Reshaping a nanobody against a manganese transport regulator

A cysteine sits among the charged side chains and leucines of this largely helical site on the manganese transport regulator from Erysipelotrichia.

Target: MKKTSKAIEDYLEAFYILYNNKEPLESARVSRLLNVSRPAVNKATHELMRLGFINKTPYSEIEFTPSGKRIAKKVYHRHTTLKKYLLSLGVSEKNADRDCCLIEHVLSEETFKKIENLVKEK

Starting nanobody: QVQLVESGGGLVQAGGSLKVSCAASGRTIKNYSVAWFRQAPGKEREFVSGITSYGGTKYADSVKGRFTISRDNTKNTVSLQMDSLKPEDTAVYYCAAALTRRADRWGSEYFDYWGQGTQVTVSS

Predicted complex (target, then binder):
């Protein structure tokens, strides 16, 4: 059973996008990626630390823990796969973006794998 | 650290065409949204056109139907084909890049990396 909220997963994914592209893991960049305020990012960052998904000390960069990275990578992979699938069906980018952001958190692993295979076959 | 360099600017007569290109180095821009902005003397920088990492495009109303944005991830470039040019299109054209995950925001404040610009001059 999934134990992380959609909000937590969205923030982990945003940090992973930066990590995967070798960009700084900074609150200002996450704020722009998610279109949320910097105070909201700061609050979420503290919660991610409390849950054991990231580490940050004063004056240091944010780092993933192994568990945080596993969740972030999973959500990122679900997001990119689902968005590609929805776009391939002719869904507009605006709606594909909105819908994949919701669906990526709720699909069973079985359902996701079936969709992933359709995207790979294409 | 993504570095952006524009090219292809120049002088062209009204009604003519020009293609400006934005070459990126340092990292692949395949996961980035890229936009063209322009700034004429005495005016604020304005959005011209943008393309998301998934290929979705957006155009300012003033250039719709005349300009076409495209990307070539193998060459790490984004191009803007400008047809039916008018004197009011005269400006310095800048490319800009930012990571995107969701519905894109095209305001200049959302972009992390900027080129130095290329001059486009349209004479009557």

All structures and binding effects here are computed, not measured. Residues are numbered sequentially along each chain, and each mutant is built on and compared with the running best.

Q: The binder's Tyr113, in CDR3, touches and hydrogen-bonds to target Glu23. What does Y113R do?

A: Predicted affinity is about the same, so tyrosine stays. Arginine forms a salt bridge with Glu23, perhaps offset by repulsion from target Arg29.

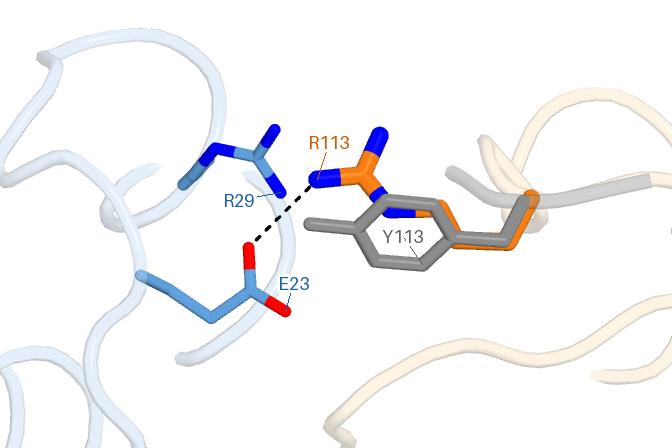
Y113R, with the old side chain gray, the new one orange, and target Glu23 and Arg29 blue. Here and below, any dashes link polar atoms that lie close in one sampled model; the text goes by what most predictions agree on, which may be fewer bonds.

Q: Leu99 in CDR3 nestles against target Ile17, Leu18, Asn21 and Glu23. How does L99D fare?

A: Predicted affinity is far lower, and leucine remains. No reliable binding pose emerges; a carboxylate probably suits this partly hydrophobic patch poorly.

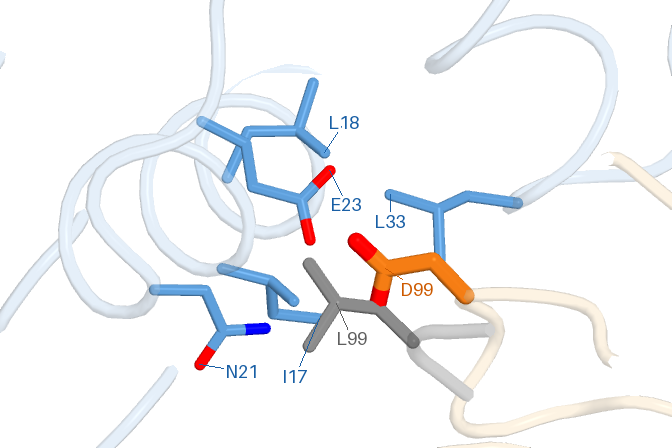
L99D among target Ile17, Leu18, Asn21 and Glu23.

Q: CDR3's Arg105 rests against target Asn35. What follows from R105Q?

A: It comes out ahead in the prediction and becomes the running best. Glutamine hydrogen-bonds to the backbone of target Arg32, where a neutral amide may fit better than another positive charge.

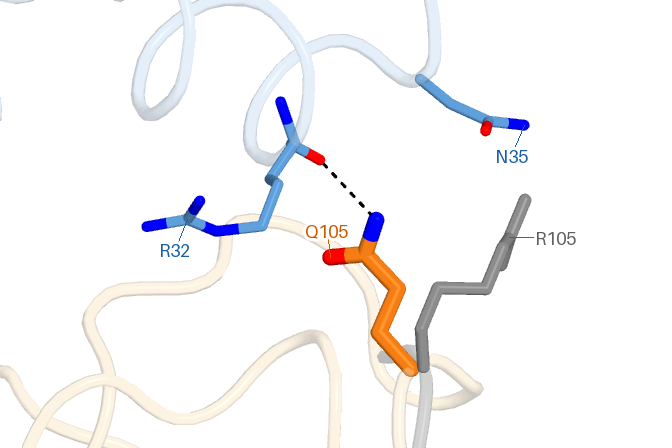
R105Q beside target Arg32 and Asn35.

Q: Arg101 in CDR3 forms salt bridges with target Glu13 and Glu104, touches Ile17 and hydrogen-bonds to His79. What about R101Y?

A: The prediction hardly moves, so arginine is retained. Tyrosine lies against target Glu13, Ile17, Leu33 and Leu34, apparently trading charge pairing for packing of similar value.

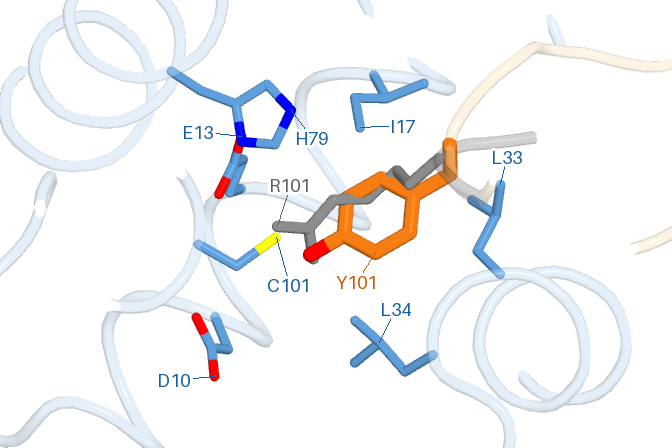
R101Y with target Glu13, Ile17, Leu33 and Leu34.

Q: CDR1's Tyr32 contacts target Glu23 and hydrogen-bonds to it. Does Y32W matter?

A: Predicted affinity stays roughly level, and the mutation is dropped. Tryptophan keeps the contact without the hydrogen bond, while binder Leu99 loses touch with target Leu18 and Glu23. The contacts do not explain why this costs so little.

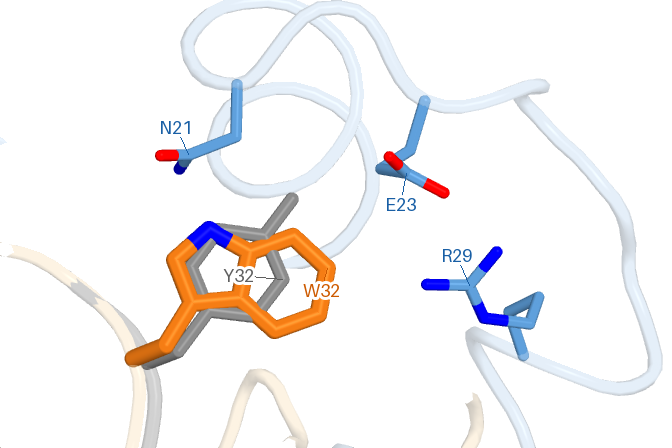
Y32W near target Asn21, Glu23 and Arg29.

Q: Ala103 in CDR3 touches target Glu93, and its backbone hydrogen-bonds to Asp97. How does A103S compare?

A: Predicted affinity is higher, and serine is carried forward. Its hydroxyl adds hydrogen bonds to both carboxylates, a likely source of the gain. Binder Arg101 also gains a salt bridge to target Asp10, though binder Thr52 lets go of Glu93.

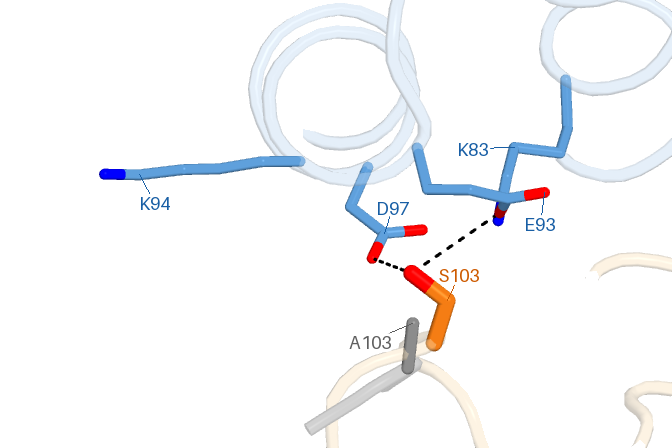
A103S beside target Glu93 and Asp97.

Q: Binder Leu99 occupies its patch around target Ile17 and Leu18. Binder Arg101 now pairs with target Asp10, Glu13 and Glu104 and touches Ile17, Leu33 and Leu34. What does L99N+R101N do?

A: The pair comes out far behind in the prediction and is discarded. The nanobody cannot be placed with confidence. Short amides probably sacrifice packing, but the two effects cannot be separated here.

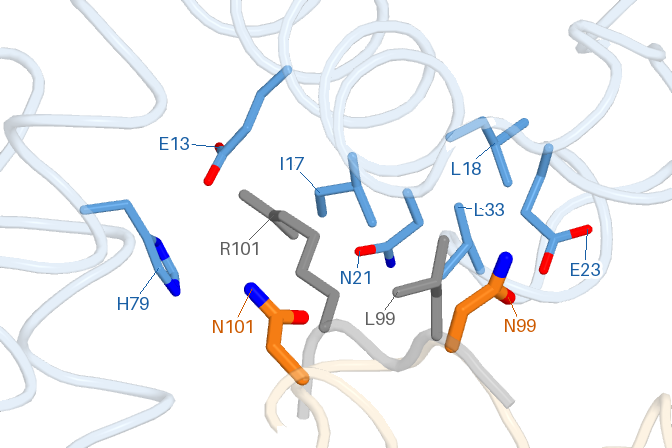
L99N+R101N with target Glu13, Ile17, Leu18 and Leu33.

Q: Tyr54 in CDR2 lies along target Lys83, Lys84 and Leu87. What happens with Y54R?

A: Predicted affinity is much lower, so tyrosine stays. Arginine touches target Leu87 and Glu93 but leaves the lysines, which plausibly repel it. Elsewhere, binder Arg27 and Thr52 gain contacts, while Leu99, Gln105 and Tyr110 lose some.

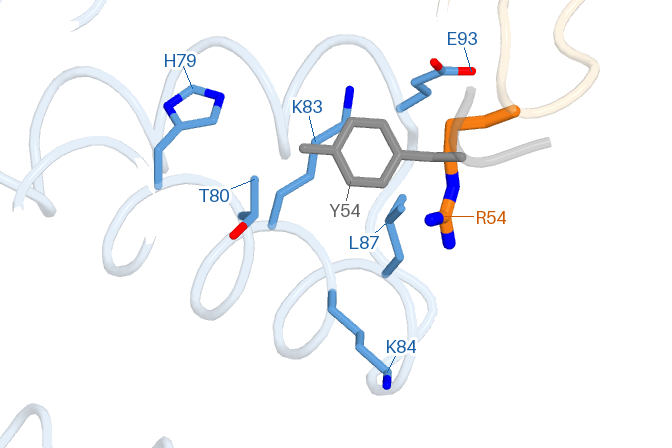
Y54R near target Lys83, Lys84, Leu87 and Glu93.

Q: CDR3's Tyr110 leans on target Arg32. What is the effect of Y110F?

A: The prediction is essentially a tie, leaving the running best unchanged. Phenylalanine makes the same contact, suggesting that the hydroxyl contributes little.

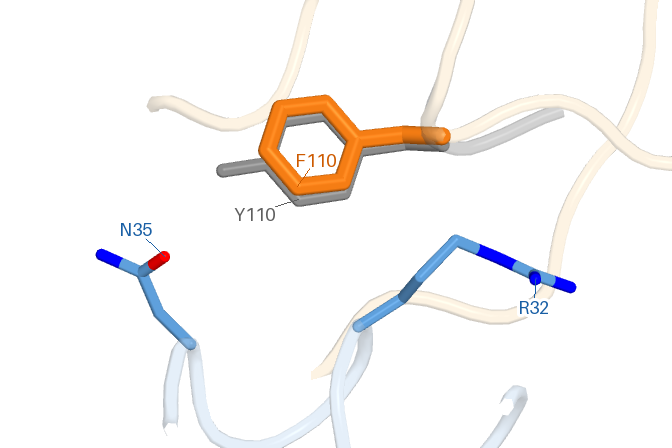
Y110F beside target Arg32 and Asn35.

Q: Binder Arg101 still pairs with target Asp10, Glu13 and Glu104, while its neighbor Arg102 only grazes target Asp97. How does R101Y+R102F fare?

A: This mutant comes out ahead in the prediction, and both mutations are kept. Tyrosine hydrogen-bonds to target Glu13 and fits against it and Ile17, Leu33, Leu34, His79 and Cys101. Phenylalanine meets Leu34, and binder Thr52 regains target Glu93. R101Y alone was neutral in an earlier design, so the rings may cover this hydrophobic surface together, though R102F is untested alone.

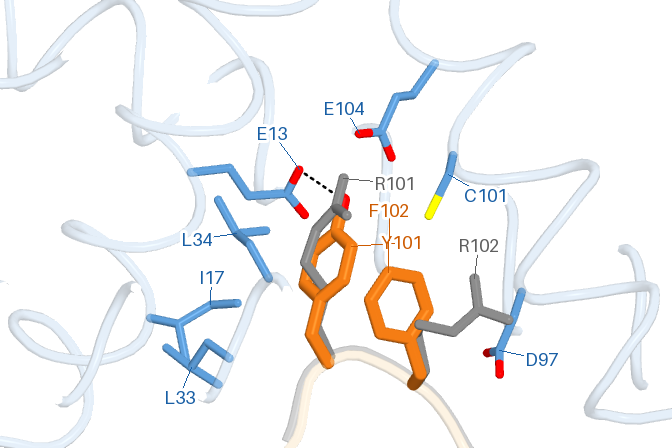
R101Y+R102F among target Glu13, Ile17, Leu33, Leu34 and Cys101.

Q: Lys58 in CDR2 has no lasting contact with the target. What does K58H bring?

A: With predicted affinity about equal, lysine remains. Histidine hydrogen-bonds to target Glu93, but binder Thr52 and Gly56 lose contacts there, which may cancel the benefit.

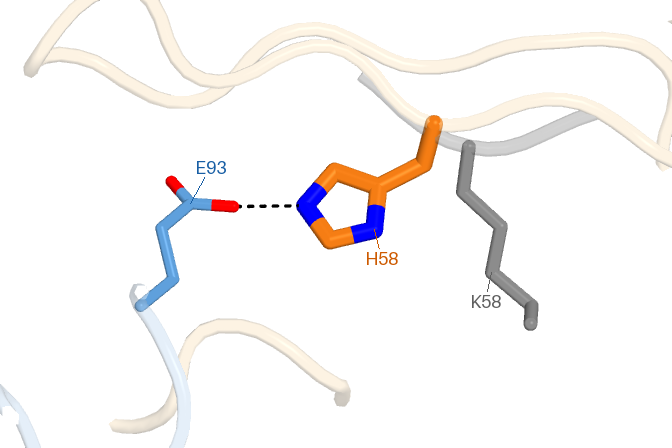
K58H near target Glu93.

Q: CDR1's Arg27 pairs with target Glu23, touches Lys22 and hydrogen-bonds to the Asn21 backbone. Binder Leu99 sits against target Ile17, Leu18, Asn21 and Glu23. What about R27K+L99E?

A: Predicted affinity is far lower, and neither mutation is kept. No dependable pose is found. Given L99D, the acid at position 99 is the likelier cause, although lysine may contribute.

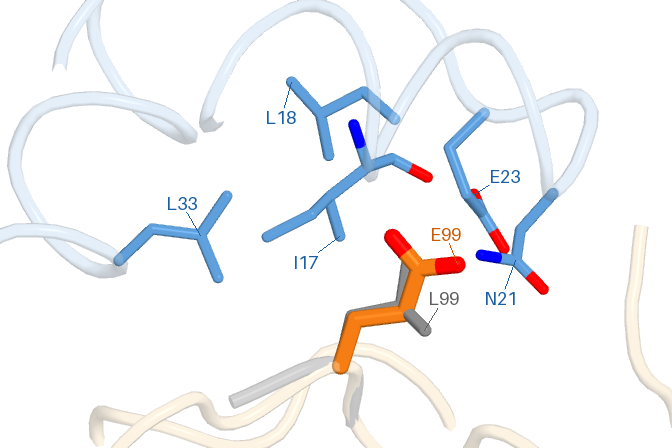
L99E, overlaid on the earlier design's pose, with target Ile17, Leu18, Asn21 and Glu23.

Q: Binder Leu99 holds that same patch, and binder Tyr110 contacts target Arg32. How does L99Y+Y110W compare?

A: It comes out far behind in the prediction and is set aside. The binding pose is uncertain. Either larger side chain might crowd the interface, and neither is tested separately.

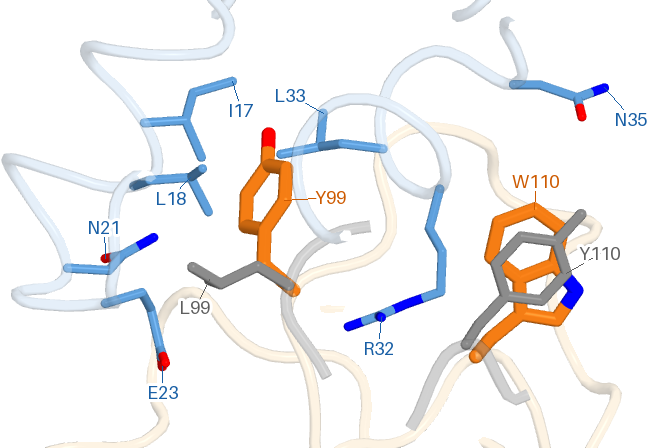
L99Y+Y110W with target Ile17, Leu18, Arg32 and Asn35.

Q: Binder Tyr54 now touches target Lys83 and Leu87. What does Y54K do?

A: Predicted affinity is much lower, and tyrosine is retained. No convincing pose results. As with arginine, replacing a ring with a positive charge beside target lysines is probably unfavorable.

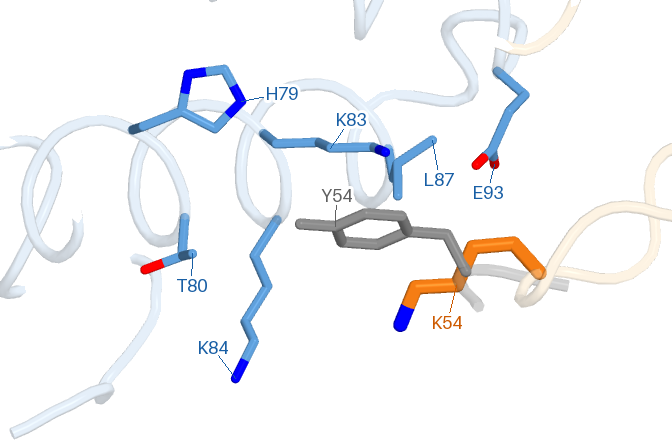
Y54K near target Lys83, Lys84 and Leu87.

Q: Binder Tyr101 spans target Glu13, Ile17, Leu33, Leu34, His79 and Cys101. What follows from Y101N?

A: The mutant comes out far behind in the prediction, so tyrosine stays. Asparagine reaches only Leu33, touching it and hydrogen-bonding to its backbone, while binder Gln105 loses its own bond there. It seems too short for a space that arginine or tyrosine can fill.

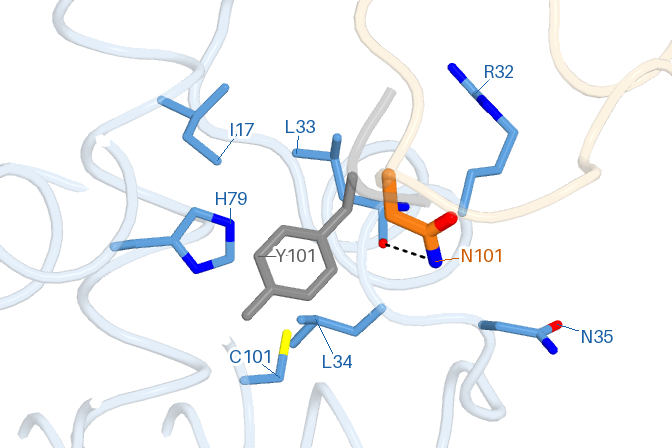
Y101N among target Ile17, Leu33, Leu34, His79 and Cys101.

Q: Thr52 in CDR2 touches and hydrogen-bonds to target Glu93. How does T52N fare?

A: Predicted affinity is higher, making this the running best. Asparagine keeps the hydrogen bond without the packing, and binder Gly56 loses its backbone bond to Glu93. These contacts do not account for the gain.

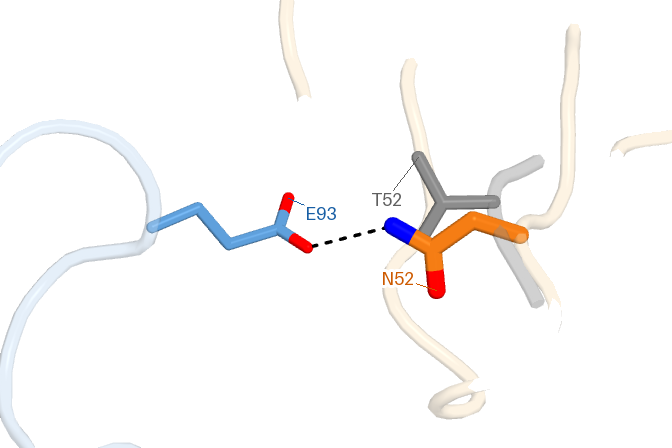
T52N beside target Glu93.

Q: The backbone of CDR3's Glu109 hydrogen-bonds to target Arg32. What happens with E109W?

A: Predicted affinity is far lower, and glutamate remains. Tryptophan rests on Arg32 without that bond. Binder Arg27, Ser103 and Asp112 gain contacts, but binder Tyr101 loses target Glu13 and binder Tyr32 loses target Asn21. The bulky ring may shift the loop, and removing an acid near Arg32 may also hurt.

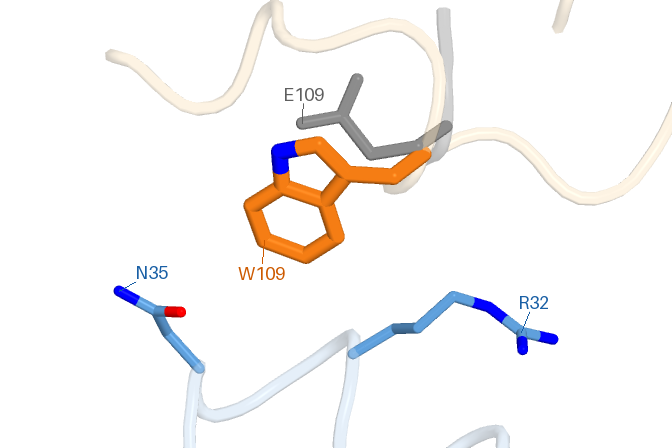
E109W beside target Arg32 and Asn35.

The best design overall carries T52N+R101Y+R102F+A103S+R105Q and comes out far ahead of the starting nanobody in the prediction.

Final nanobody: QVQLVESGGGLVQAGGSLKVSCAASGRTIKNYSVAWFRQAPGKEREFVSGINSYGGTKYADSVKGRFTISRDNTKNTVSLQMDSLKPEDTAVYYCAAALTYFSDQWGSEYFDYWGQGTQVTVSS

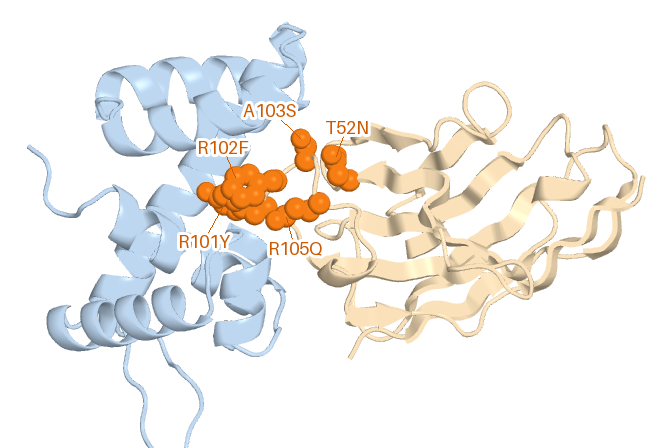
The final complex, with the target pale blue, the binder pale orange and the mutated side chains as orange spheres.

The predictions favor an interface built on three binder side chains: leucine at 99 against target Ile17 and Leu18, tyrosine at 54 along target Lys83 and Leu87, and a large residue at 101 reaching target Glu13 and Ile17, preferably tyrosine with phenylalanine at 102. Around these, they favor neutral hydrogen-bonding groups: asparagine at 52 for target Glu93, serine at 103 for target Asp97, and glutamine at 105 for the target backbone at Arg32 and Leu33.

The single mutations tried at binder positions 32, 58, 110 and 113 make little predicted difference. The predictions disfavor an acid at 99, positive charge at 54, a short amide at 101 and tryptophan at 109. Every mutant that replaces Leu99, alone or with another mutation, has far lower predicted affinity.